Target, a YlxR domain-containing protein from Micrococcaceae: MVPVRTCIGCRREVAQDKAIRLALTAAQNAEPAPPLVVWDTDRALPGRGAWLHRQRECLETALKRKAFNRAFRRTVDPRTLELHDIIGTDG

Starting binder, a nanobody: EVQLLESGGGEVQPGGSLRLSCAASGSSISNSVMSWYRQAPGKQREWVSTIYRRGSTRYAESVKGRFTISRDNAKNTLYLQMSSLRAEDTAVYYCARLPIVYSSSGRYYTYWGQGTLVTVKP

Computed backbone of the complex, before any changes:
């Protein structure tokens, strides 16, 4: 059984293997700027993660509602995120 | 492989201007997030500026209004226009390509140039 996560875009449940993890960059990549939010497709980055359905609507809703700052409990910079960056992970 | 080569550093009087260049080779920078960092002797490397894929920019408060980051995709070159230089701007300046996706099938290192020295003489 894979864990079930909450999508930060639509706020609905998603099976972990059907979602994509978001994480913050390593400290050396982002200091002193707000950390960048990156796609963490291998779930390899340490620290707090957030999860999205692999759907444009969920990404757009998360951006519009500032869901990333809430999910990470700090100011973060999600402007690097574009859905096409994970084309090989879309079904 | 991506290589980044900075140039344009040198000595300058306070209030002067310099334009740093970072020529990229090995791949296009047009779909990359690019940054400048700097490191003064004995200090930690600090972030200076970032340009995003869609062209928006951000600056450290200490350089806002004096420095301008830009990119020429046709020349595959990143720039930092520095104006109103001060002694505290003395540092080795590095360009960097930041990772966007962390995956086992992709590269997720920050790529760094070798740096170019800017000295602002009092």
């Amino acid at each position: 059984m894979v864990p079930v996560r909450t999508c930060i875009g639509c706020r609905r449940e998603v099976a972990q293997d059907k979602a994509i993890r978001l994480a913050l960059t390593a400290a050396q990549n982002a200091e002193p700027a707000p950390p960048l939010v990156v796609w963490d497709t291998d779930r390899a980055l340490p620290g707090r993660g957030a999860w999205l359905h692999r759907q444009r609507e969920c990404l757009e809703t998360a951006l519009k509602r500032k869901a990333f700052n809430r999910a990470f409990r700090r100011t973060v910079d999600p402007r690097t995120l574009e859905l096409h960056d994970i084309i090989g992970t879309d079904g | 492989e991506v290589q980044l080569l900075e140039s344009g550093g040198g000595e300058v009087q306070p209030g002067g201007s310099l334009r740093l260049s970072c020529a990229a080779s090995g791949s296009s920078i047009s779909n990359s997030v690019m940054s400048w960092y700097r490191q003064a002797p004995g200090k930690q490397r600090e972030w200076v500026s970032t340009i995003y894929r869609r062209g928006s920019t951000r600056y450290a408060e200490s350089v806002k209004g004096r420095f301008t980051i830009s990119r020429d995709n046709a020349k595959n070159t990143l720039y930092l226009q520095m104006s109103s230089l001060r002694a505290e701007d003395t540092a080795v300046y590095y360009c960097a390509r930041l990772p966007i996706v962390y995956s086992s099938s992709g590269r997720y290192y920050t790529y760094w140039g070798q740096g170019t020295l800017v000295t602002v003489k009092p």

The target site is mostly loops, around strand residues Val38 and Trp39, and includes acidic Asp42, Asp77, Glu82 and Asp85. All structures and binding outcomes here come from computation, not measurement. Each chain is numbered sequentially, and residues belong to the binder unless marked as the target's. Each round modifies the baseline, the best design so far.

Round 1. In CDR3, Tyr102 rests against target Val38 and Leu45, and its backbone hydrogen-bonds to target Trp39 and Thr41. What does p.Tyr102Trp do?

Result: Predicted binding is essentially unchanged, so tyrosine stays. Tryptophan loses target Val38 but keeps the other contacts, suggesting that either aromatic ring serves.

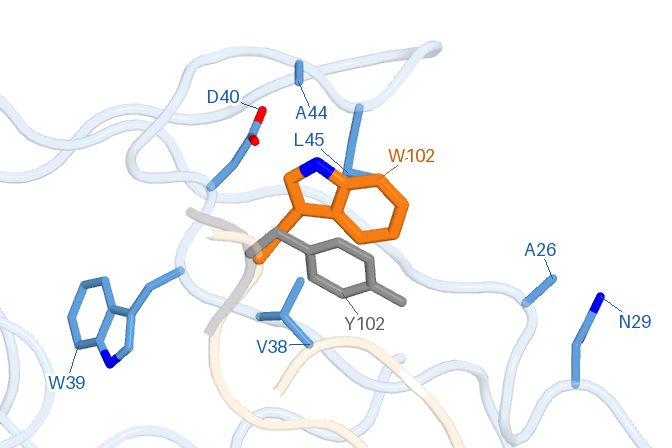
The p.Tyr102Trp swap (old side chain gray, new orange), with target residues including Val38, Trp39 and Leu45 in blue. In every panel, a dashed line is a polar contact in that particular model; the text follows the consensus of the predictions, so the two can differ.

Round 2. Leu98 touches target Leu36, Ser103 grazes target Thr41 and Asp42, Ser104 hydrogen-bonds to that aspartate, and Gly106 has no steady partner. How does p.Leu98Thr/Ser103Gly/Ser104Arg/Gly106Thr fare?

Result: Computed binding goes up, and this becomes the baseline. Thr98 only brushes target Leu36, Arg104 keeps just the backbone bond, and Gly103 and Thr106 add no firm contact. Elsewhere, Tyr52, Arg58 and Ile100 gain target Leu36, Pro34 and Thr80, respectively. No single swap can be credited.

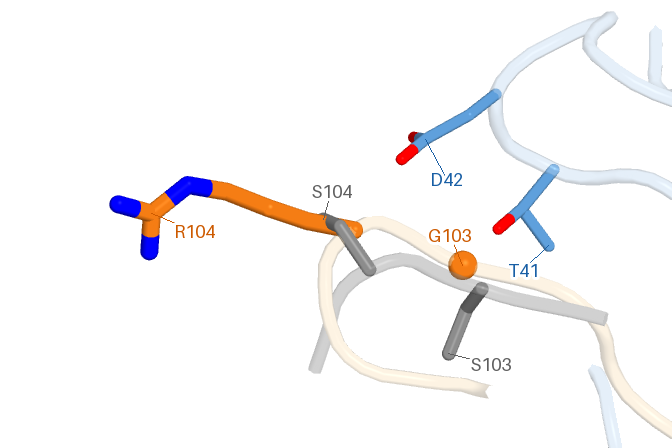
The p.Ser103Gly/Ser104Arg swaps beside target Thr41 and Asp42.

Round 3. Ser105 in CDR3 makes no lasting target contact. Does p.Ser105Gly matter?

Result: The swap is predicted to weaken binding. Glycine also lacks a partner, and the new contacts with target Leu36 and Pro34 disappear, perhaps because the loop loosens.

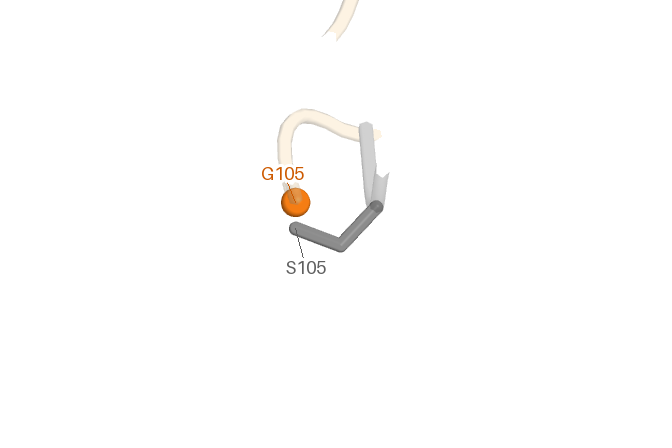
The p.Ser105Gly swap, with no target residue close enough to draw.

Round 4. Arg54 in CDR2 forms a salt bridge with target Glu82. What follows from p.Arg54Ser?

Result: Predicted affinity decreases. Serine finds no steady partner and the binder shifts, plausibly because a short, neutral side chain cannot replace the charge pair.

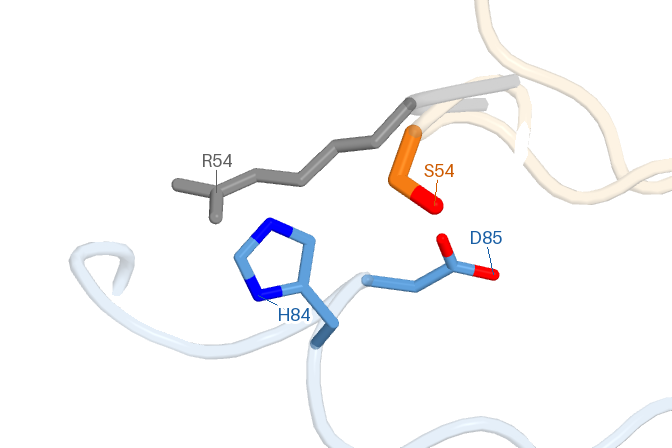
The p.Arg54Ser swap near target His84 and Asp85, with the old binder overlaid on the new pose.

Round 5. Tyr52 contacts target Leu36, Asp77, Arg79 and Thr80, and Arg54 pairs with target Glu82. Ile100 meets target Trp39 and Thr80, while Thr110 has no steady partner. What about p.Tyr52Trp/Arg54Tyr/Ile100Leu/Thr110Glu?

Result: The set is computed to be strongly unfavorable. The binder cannot be placed reliably, so no contacts show which swap is responsible.

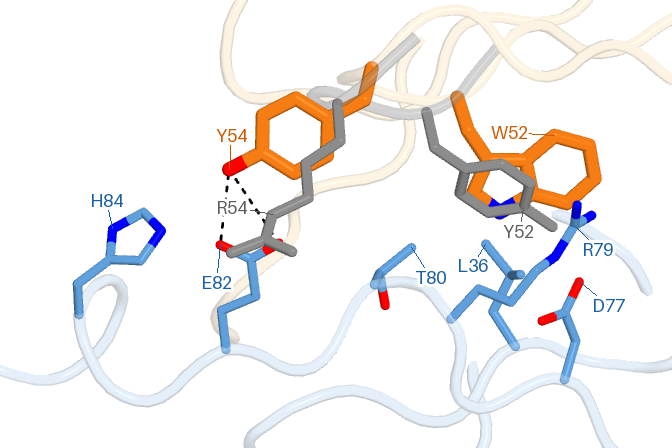
The p.Tyr52Trp/Arg54Tyr swaps with target Asp77, Arg79, Thr80 and Glu82.

Round 6. Tyr52 in CDR2 hydrogen-bonds to target Asp77 and lies against target Leu36, Arg79 and Thr80. How does p.Tyr52Asn compare?

Result: Predicted binding is greatly reduced, and the binder's position becomes uncertain. Asparagine can hydrogen-bond, but probably lacks the ring's reach and packing surface.

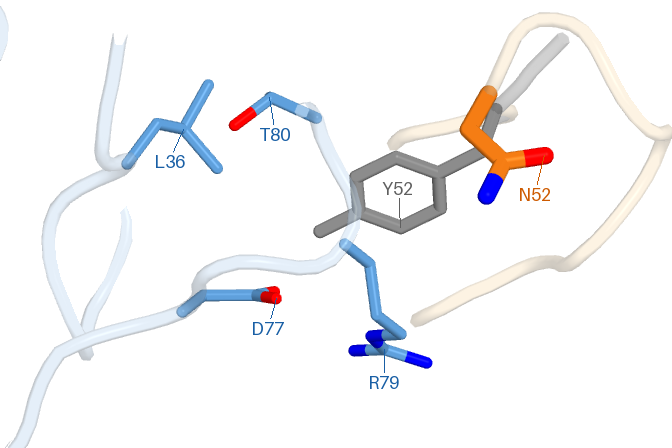
The p.Tyr52Asn swap laid onto the earlier pose, with target Leu36, Asp77, Arg79 and Thr80.

Round 7. Tyr108 in CDR3 has no stable contact with the target. What is the effect of p.Tyr108Met?

Result: Computed binding goes down. Methionine gains no partner and Tyr52 loses target Leu36, but the contacts offer no direct explanation.

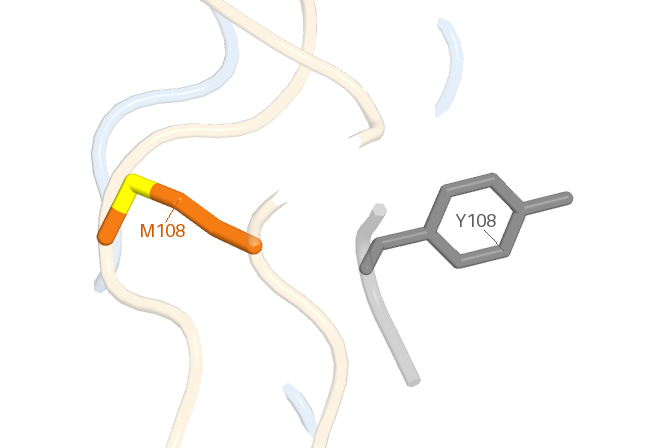
The p.Tyr108Met swap in overlaid binders, with no target residue in range.

Round 8. Pro99 in CDR3 only grazes target Val38. What happens with p.Pro99Glu?

Result: Predicted affinity increases sharply, and Glu99 joins the baseline. It has no steady target partner, but the binder shifts: Arg53 gains a hydrogen bond to target Thr80, and Thr98 and Ile100 settle against target Leu36 and Val38, respectively, while some CDR2 contacts lapse. Removing proline's backbone constraint may let CDR3 fit more closely.

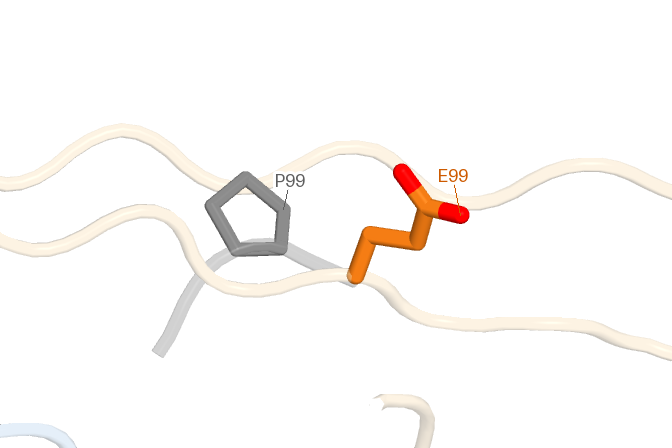
The p.Pro99Glu swap, with no target residue near enough to show.

Round 9. Ser28 in CDR1 and Glu99 lack steady partners. Arg54 now leans on target Glu82, and the Ser105 backbone bonds to target Thr41. How does p.Ser28Pro/Arg54Ser/Glu99Asp/Ser105Gly fare?

Result: Predicted binding is about the same, and the baseline stands. Pro28 and Asp99 remain unengaged, Ser54 and Gly105 only skim the target, and backbone bonds to target Thr41 are lost. The contacts do not explain why this costs so little.

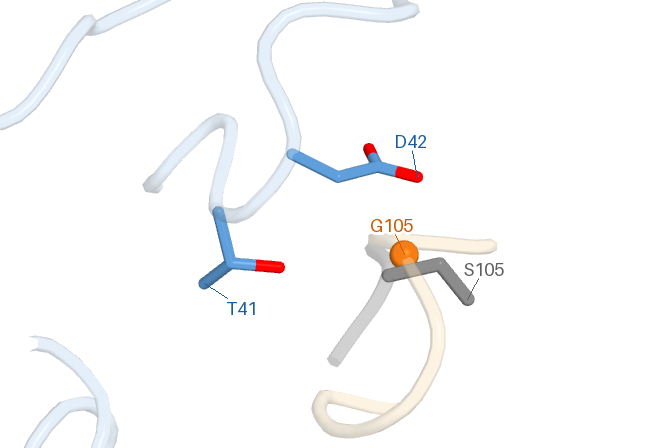
The p.Ser105Gly swap beside target Thr41 and Asp42.

Round 10. Tyr52 still hydrogen-bonds to target Asp77 and covers target Arg79 and Thr80. What does p.Tyr52Gly do?

Result: Computed binding goes down steeply. Glycine merely brushes target Glu82, the binder moves, and Arg53 loses its bonds to target Thr80. As the asparagine variant also suggests, tyrosine seems to anchor CDR2.

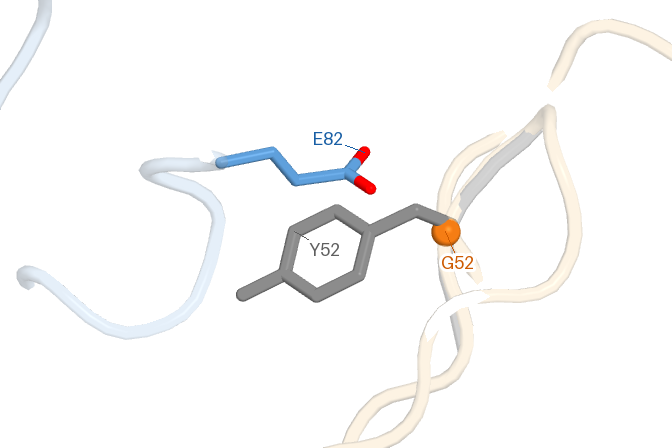
The p.Tyr52Gly swap in overlaid binders, near target Glu82.

Round 11. Arg58 in CDR2 pairs with target Asp77 beside target Arg79. Gly103 bonds to target Thr41, Thr106 now engages target Trp39, Thr41 and Leu45, and Tyr108 reaches target Thr25 and Ala26. What comes of p.Arg58Tyr/Gly103Tyr/Thr106Tyr/Tyr108Trp?

Result: These swaps are predicted to weaken binding greatly, and no dependable binding geometry emerges. The larger rings may crowd CDR3, though their effects cannot be separated.

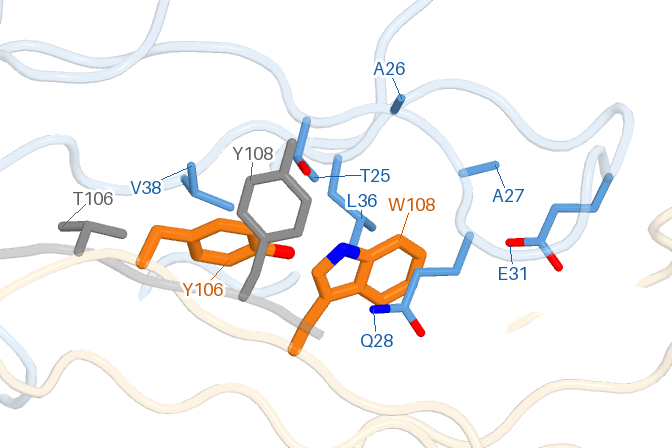
The p.Thr106Tyr/Tyr108Trp swaps with target Thr25, Ala26, Leu36 and Val38.

Round 12. Tyr102 now sits against target Val38, Trp39 and Asp85, hydrogen-bonding to that tryptophan's backbone. How does p.Tyr102Lys compare?

Result: Predicted affinity decreases markedly. The binder shifts, leaving lysine in glancing contact with target Asp85 and Thr89. Since tryptophan is tolerated in round 1, aromatic packing probably matters more here than a positive charge near an aspartate.

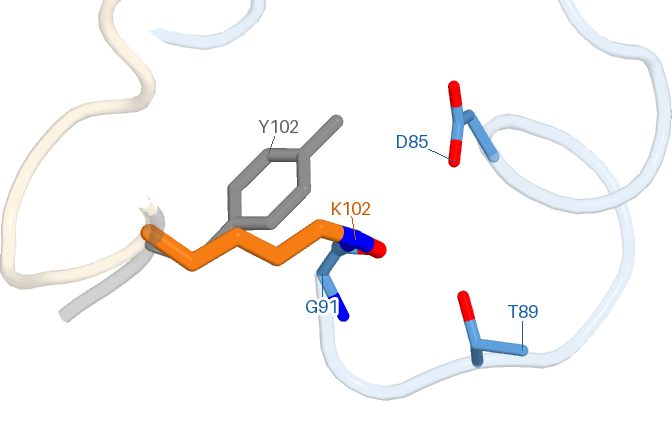
The p.Tyr102Lys swap in overlaid binders, with target Asp85, Thr89 and Gly91.

Round 13. Thr110 in CDR3 lightly touches target Gln28. Does p.Thr110Ile matter?

Result: Computed binding holds roughly level, and threonine stays. Isoleucine only skims target Ala26, which suggests a peripheral position.

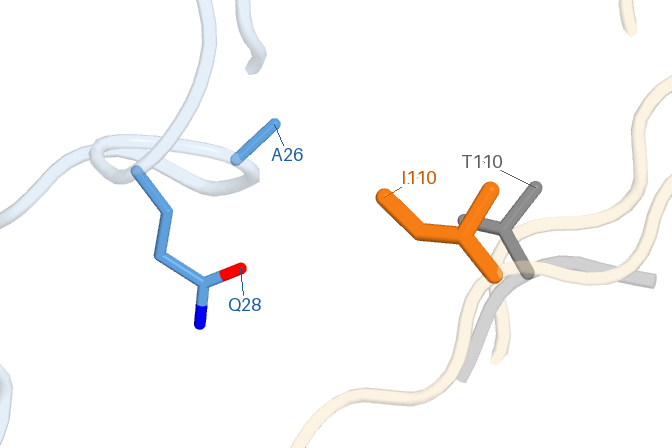
The p.Thr110Ile swap near target Ala26 and Gln28.

Round 14. Arg54 touches target Glu82, Gly103 bonds to target Thr41, Thr106 holds target Trp39, Thr41 and Leu45, and Thr110 grazes target Gln28. What about p.Arg54Tyr/Gly103Tyr/Thr106Asn/Thr110Tyr?

Result: The combination is computed to be highly unfavorable. In a shifted pose, Tyr54 meets target His84 and Tyr110 meets target Ala27 and Leu36. However, Tyr103 and Asn106 lose the bonds to target Thr41, and Tyr52 leaves target Asp77. The new packing apparently cannot repay these losses.

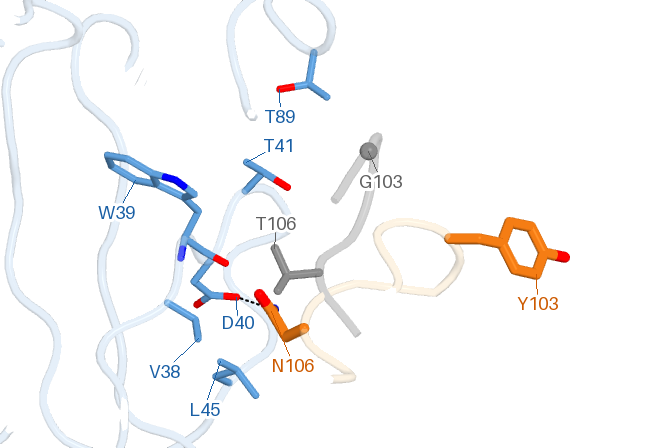
The p.Gly103Tyr/Thr106Asn swaps with target Trp39, Thr41 and Leu45.

Round 15. Thr106 hydrogen-bonds to target Trp39 and Thr41 while nestling against target Trp39 and Leu45. What follows from p.Thr106Arg?

Result: Predicted binding is severely reduced, with no trustworthy placement of the binder. Long, charged arginine probably cannot fit where threonine's hydroxyl reaches the target backbone.

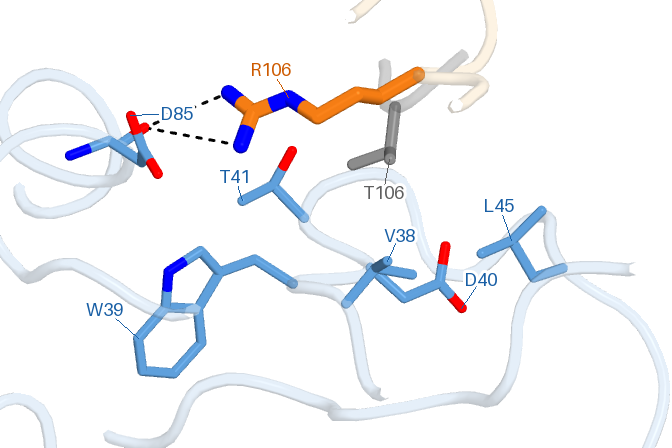
The p.Thr106Arg swap with target Trp39, Thr41, Leu45 and Asp85.

Round 16. Thr98, at the start of CDR3, rests on target Leu36. What does p.Thr98Ile do?

Result: Predicted binding is improved, and Ile98 enters the baseline. It touches the same leucine, while Ser105 gains contact with target Asp42. Isoleucine keeps threonine's branched shape without the hydroxyl, which likely suits this nonpolar partner.

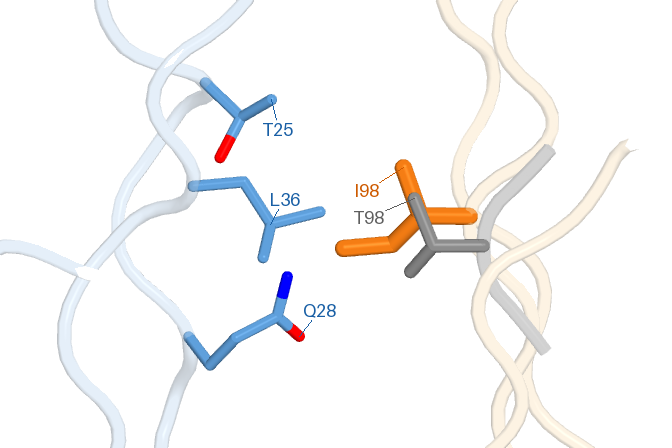
The p.Thr98Ile swap with target Thr25, Gln28 and Leu36.

Round 17. Arg54 again pairs with target Glu82, and Thr106 engages target Trp39, Thr41, Asp42 and Leu45. Arg104 skims target Thr41 and Asp42, as Thr110 does target Gln28. How does p.Arg54Ser/Arg104Ser/Thr106Ser/Thr110Ile fare?

Result: Computed binding goes far down. The binder shifts and the Ile110 backbone bonds to target Asn29, but Ser54 and Ser104 make only faint contact and Ser106 keeps just target Leu45. The lost salt bridge and hydrogen bonds may both contribute.

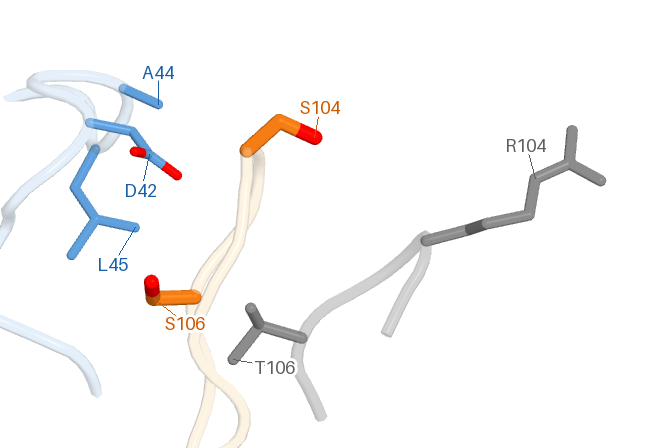
The p.Arg104Ser/Thr106Ser swaps in overlaid binders, with target Asp42, Ala44 and Leu45.

Round 18. Tyr108 lies against target Thr25 and Leu45 and hydrogen-bonds to the backbone of target Ala26. What happens with p.Tyr108His?

Result: Predicted affinity decreases. Histidine keeps target Thr25 and the hydrogen bond but loses target Leu45, probably because its ring is smaller.

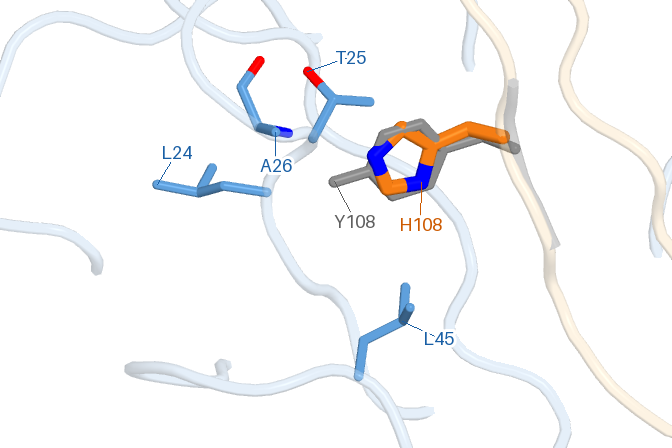
The p.Tyr108His swap with target Leu24, Thr25, Ala26 and Leu45.

Round 19. Starting again from Tyr108, in contact with target Thr25, Ala26 and Leu45, how does p.Tyr108Leu compare?

Result: This swap is computed to be unfavorable. Leucine touches target Thr25, Val38 and Leu45, but its side chain cannot hydrogen-bond to target Ala26. Taken with histidine, this suggests that tyrosine supplies both reach and a polar tip.

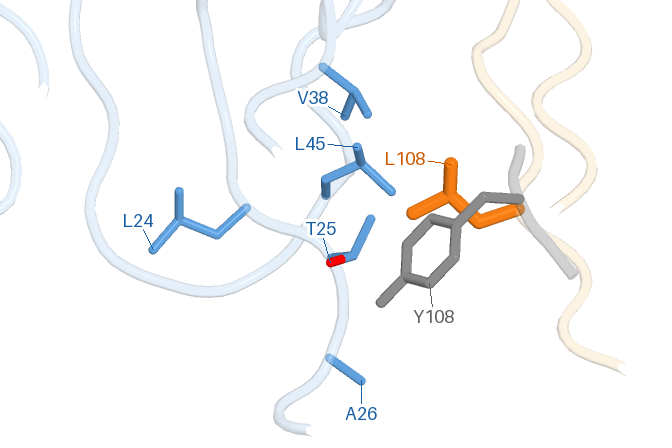
The p.Tyr108Leu swap with target Thr25, Ala26, Val38 and Leu45.

The best design, from round 16, carries p.Leu98Ile/Pro99Glu/Ser103Gly/Ser104Arg/Gly106Thr. It is predicted to bind far better than the start, with a confidently modelled interface.

Its sequence: EVQLLESGGGEVQPGGSLRLSCAASGSSISNSVMSWYRQAPGKQREWVSTIYRRGSTRYAESVKGRFTISRDNAKNTLYLQMSSLRAEDTAVYYCARIEIVYGRSTRYYTYWGQGTLVTVKP

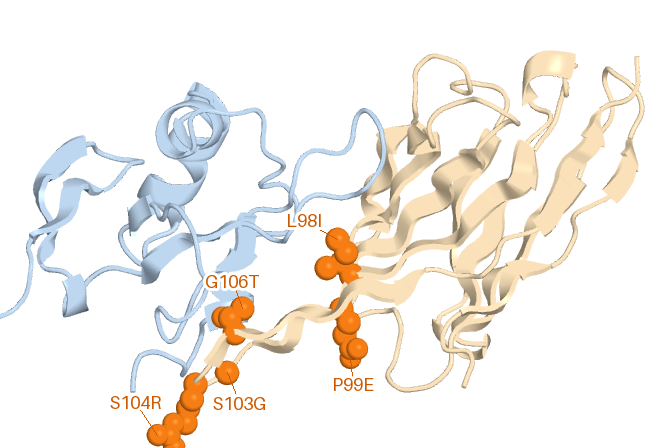
The final complex, target pale blue and binder pale orange, with side chains that differ from the start as orange spheres.

In CDR2, the predictions favor tyrosine at 52 against target Asp77, Arg79 and Thr80, with arginines at 53 and 54 facing target Asp85 and Glu82, although Arg53 is never varied. In CDR3, they favor a branched nonpolar residue at 98 on target Leu36, glutamate over proline at 99, and an aromatic ring at 102 by target Val38 and Trp39. They also favor threonine at 106, bonding to target Trp39 and Thr41, and tyrosine at 108 for both packing and hydrogen bonding. They disfavor small residues at 52, long positive side chains at 102 or 106, smaller replacements at 108, and adding several bulky rings at once.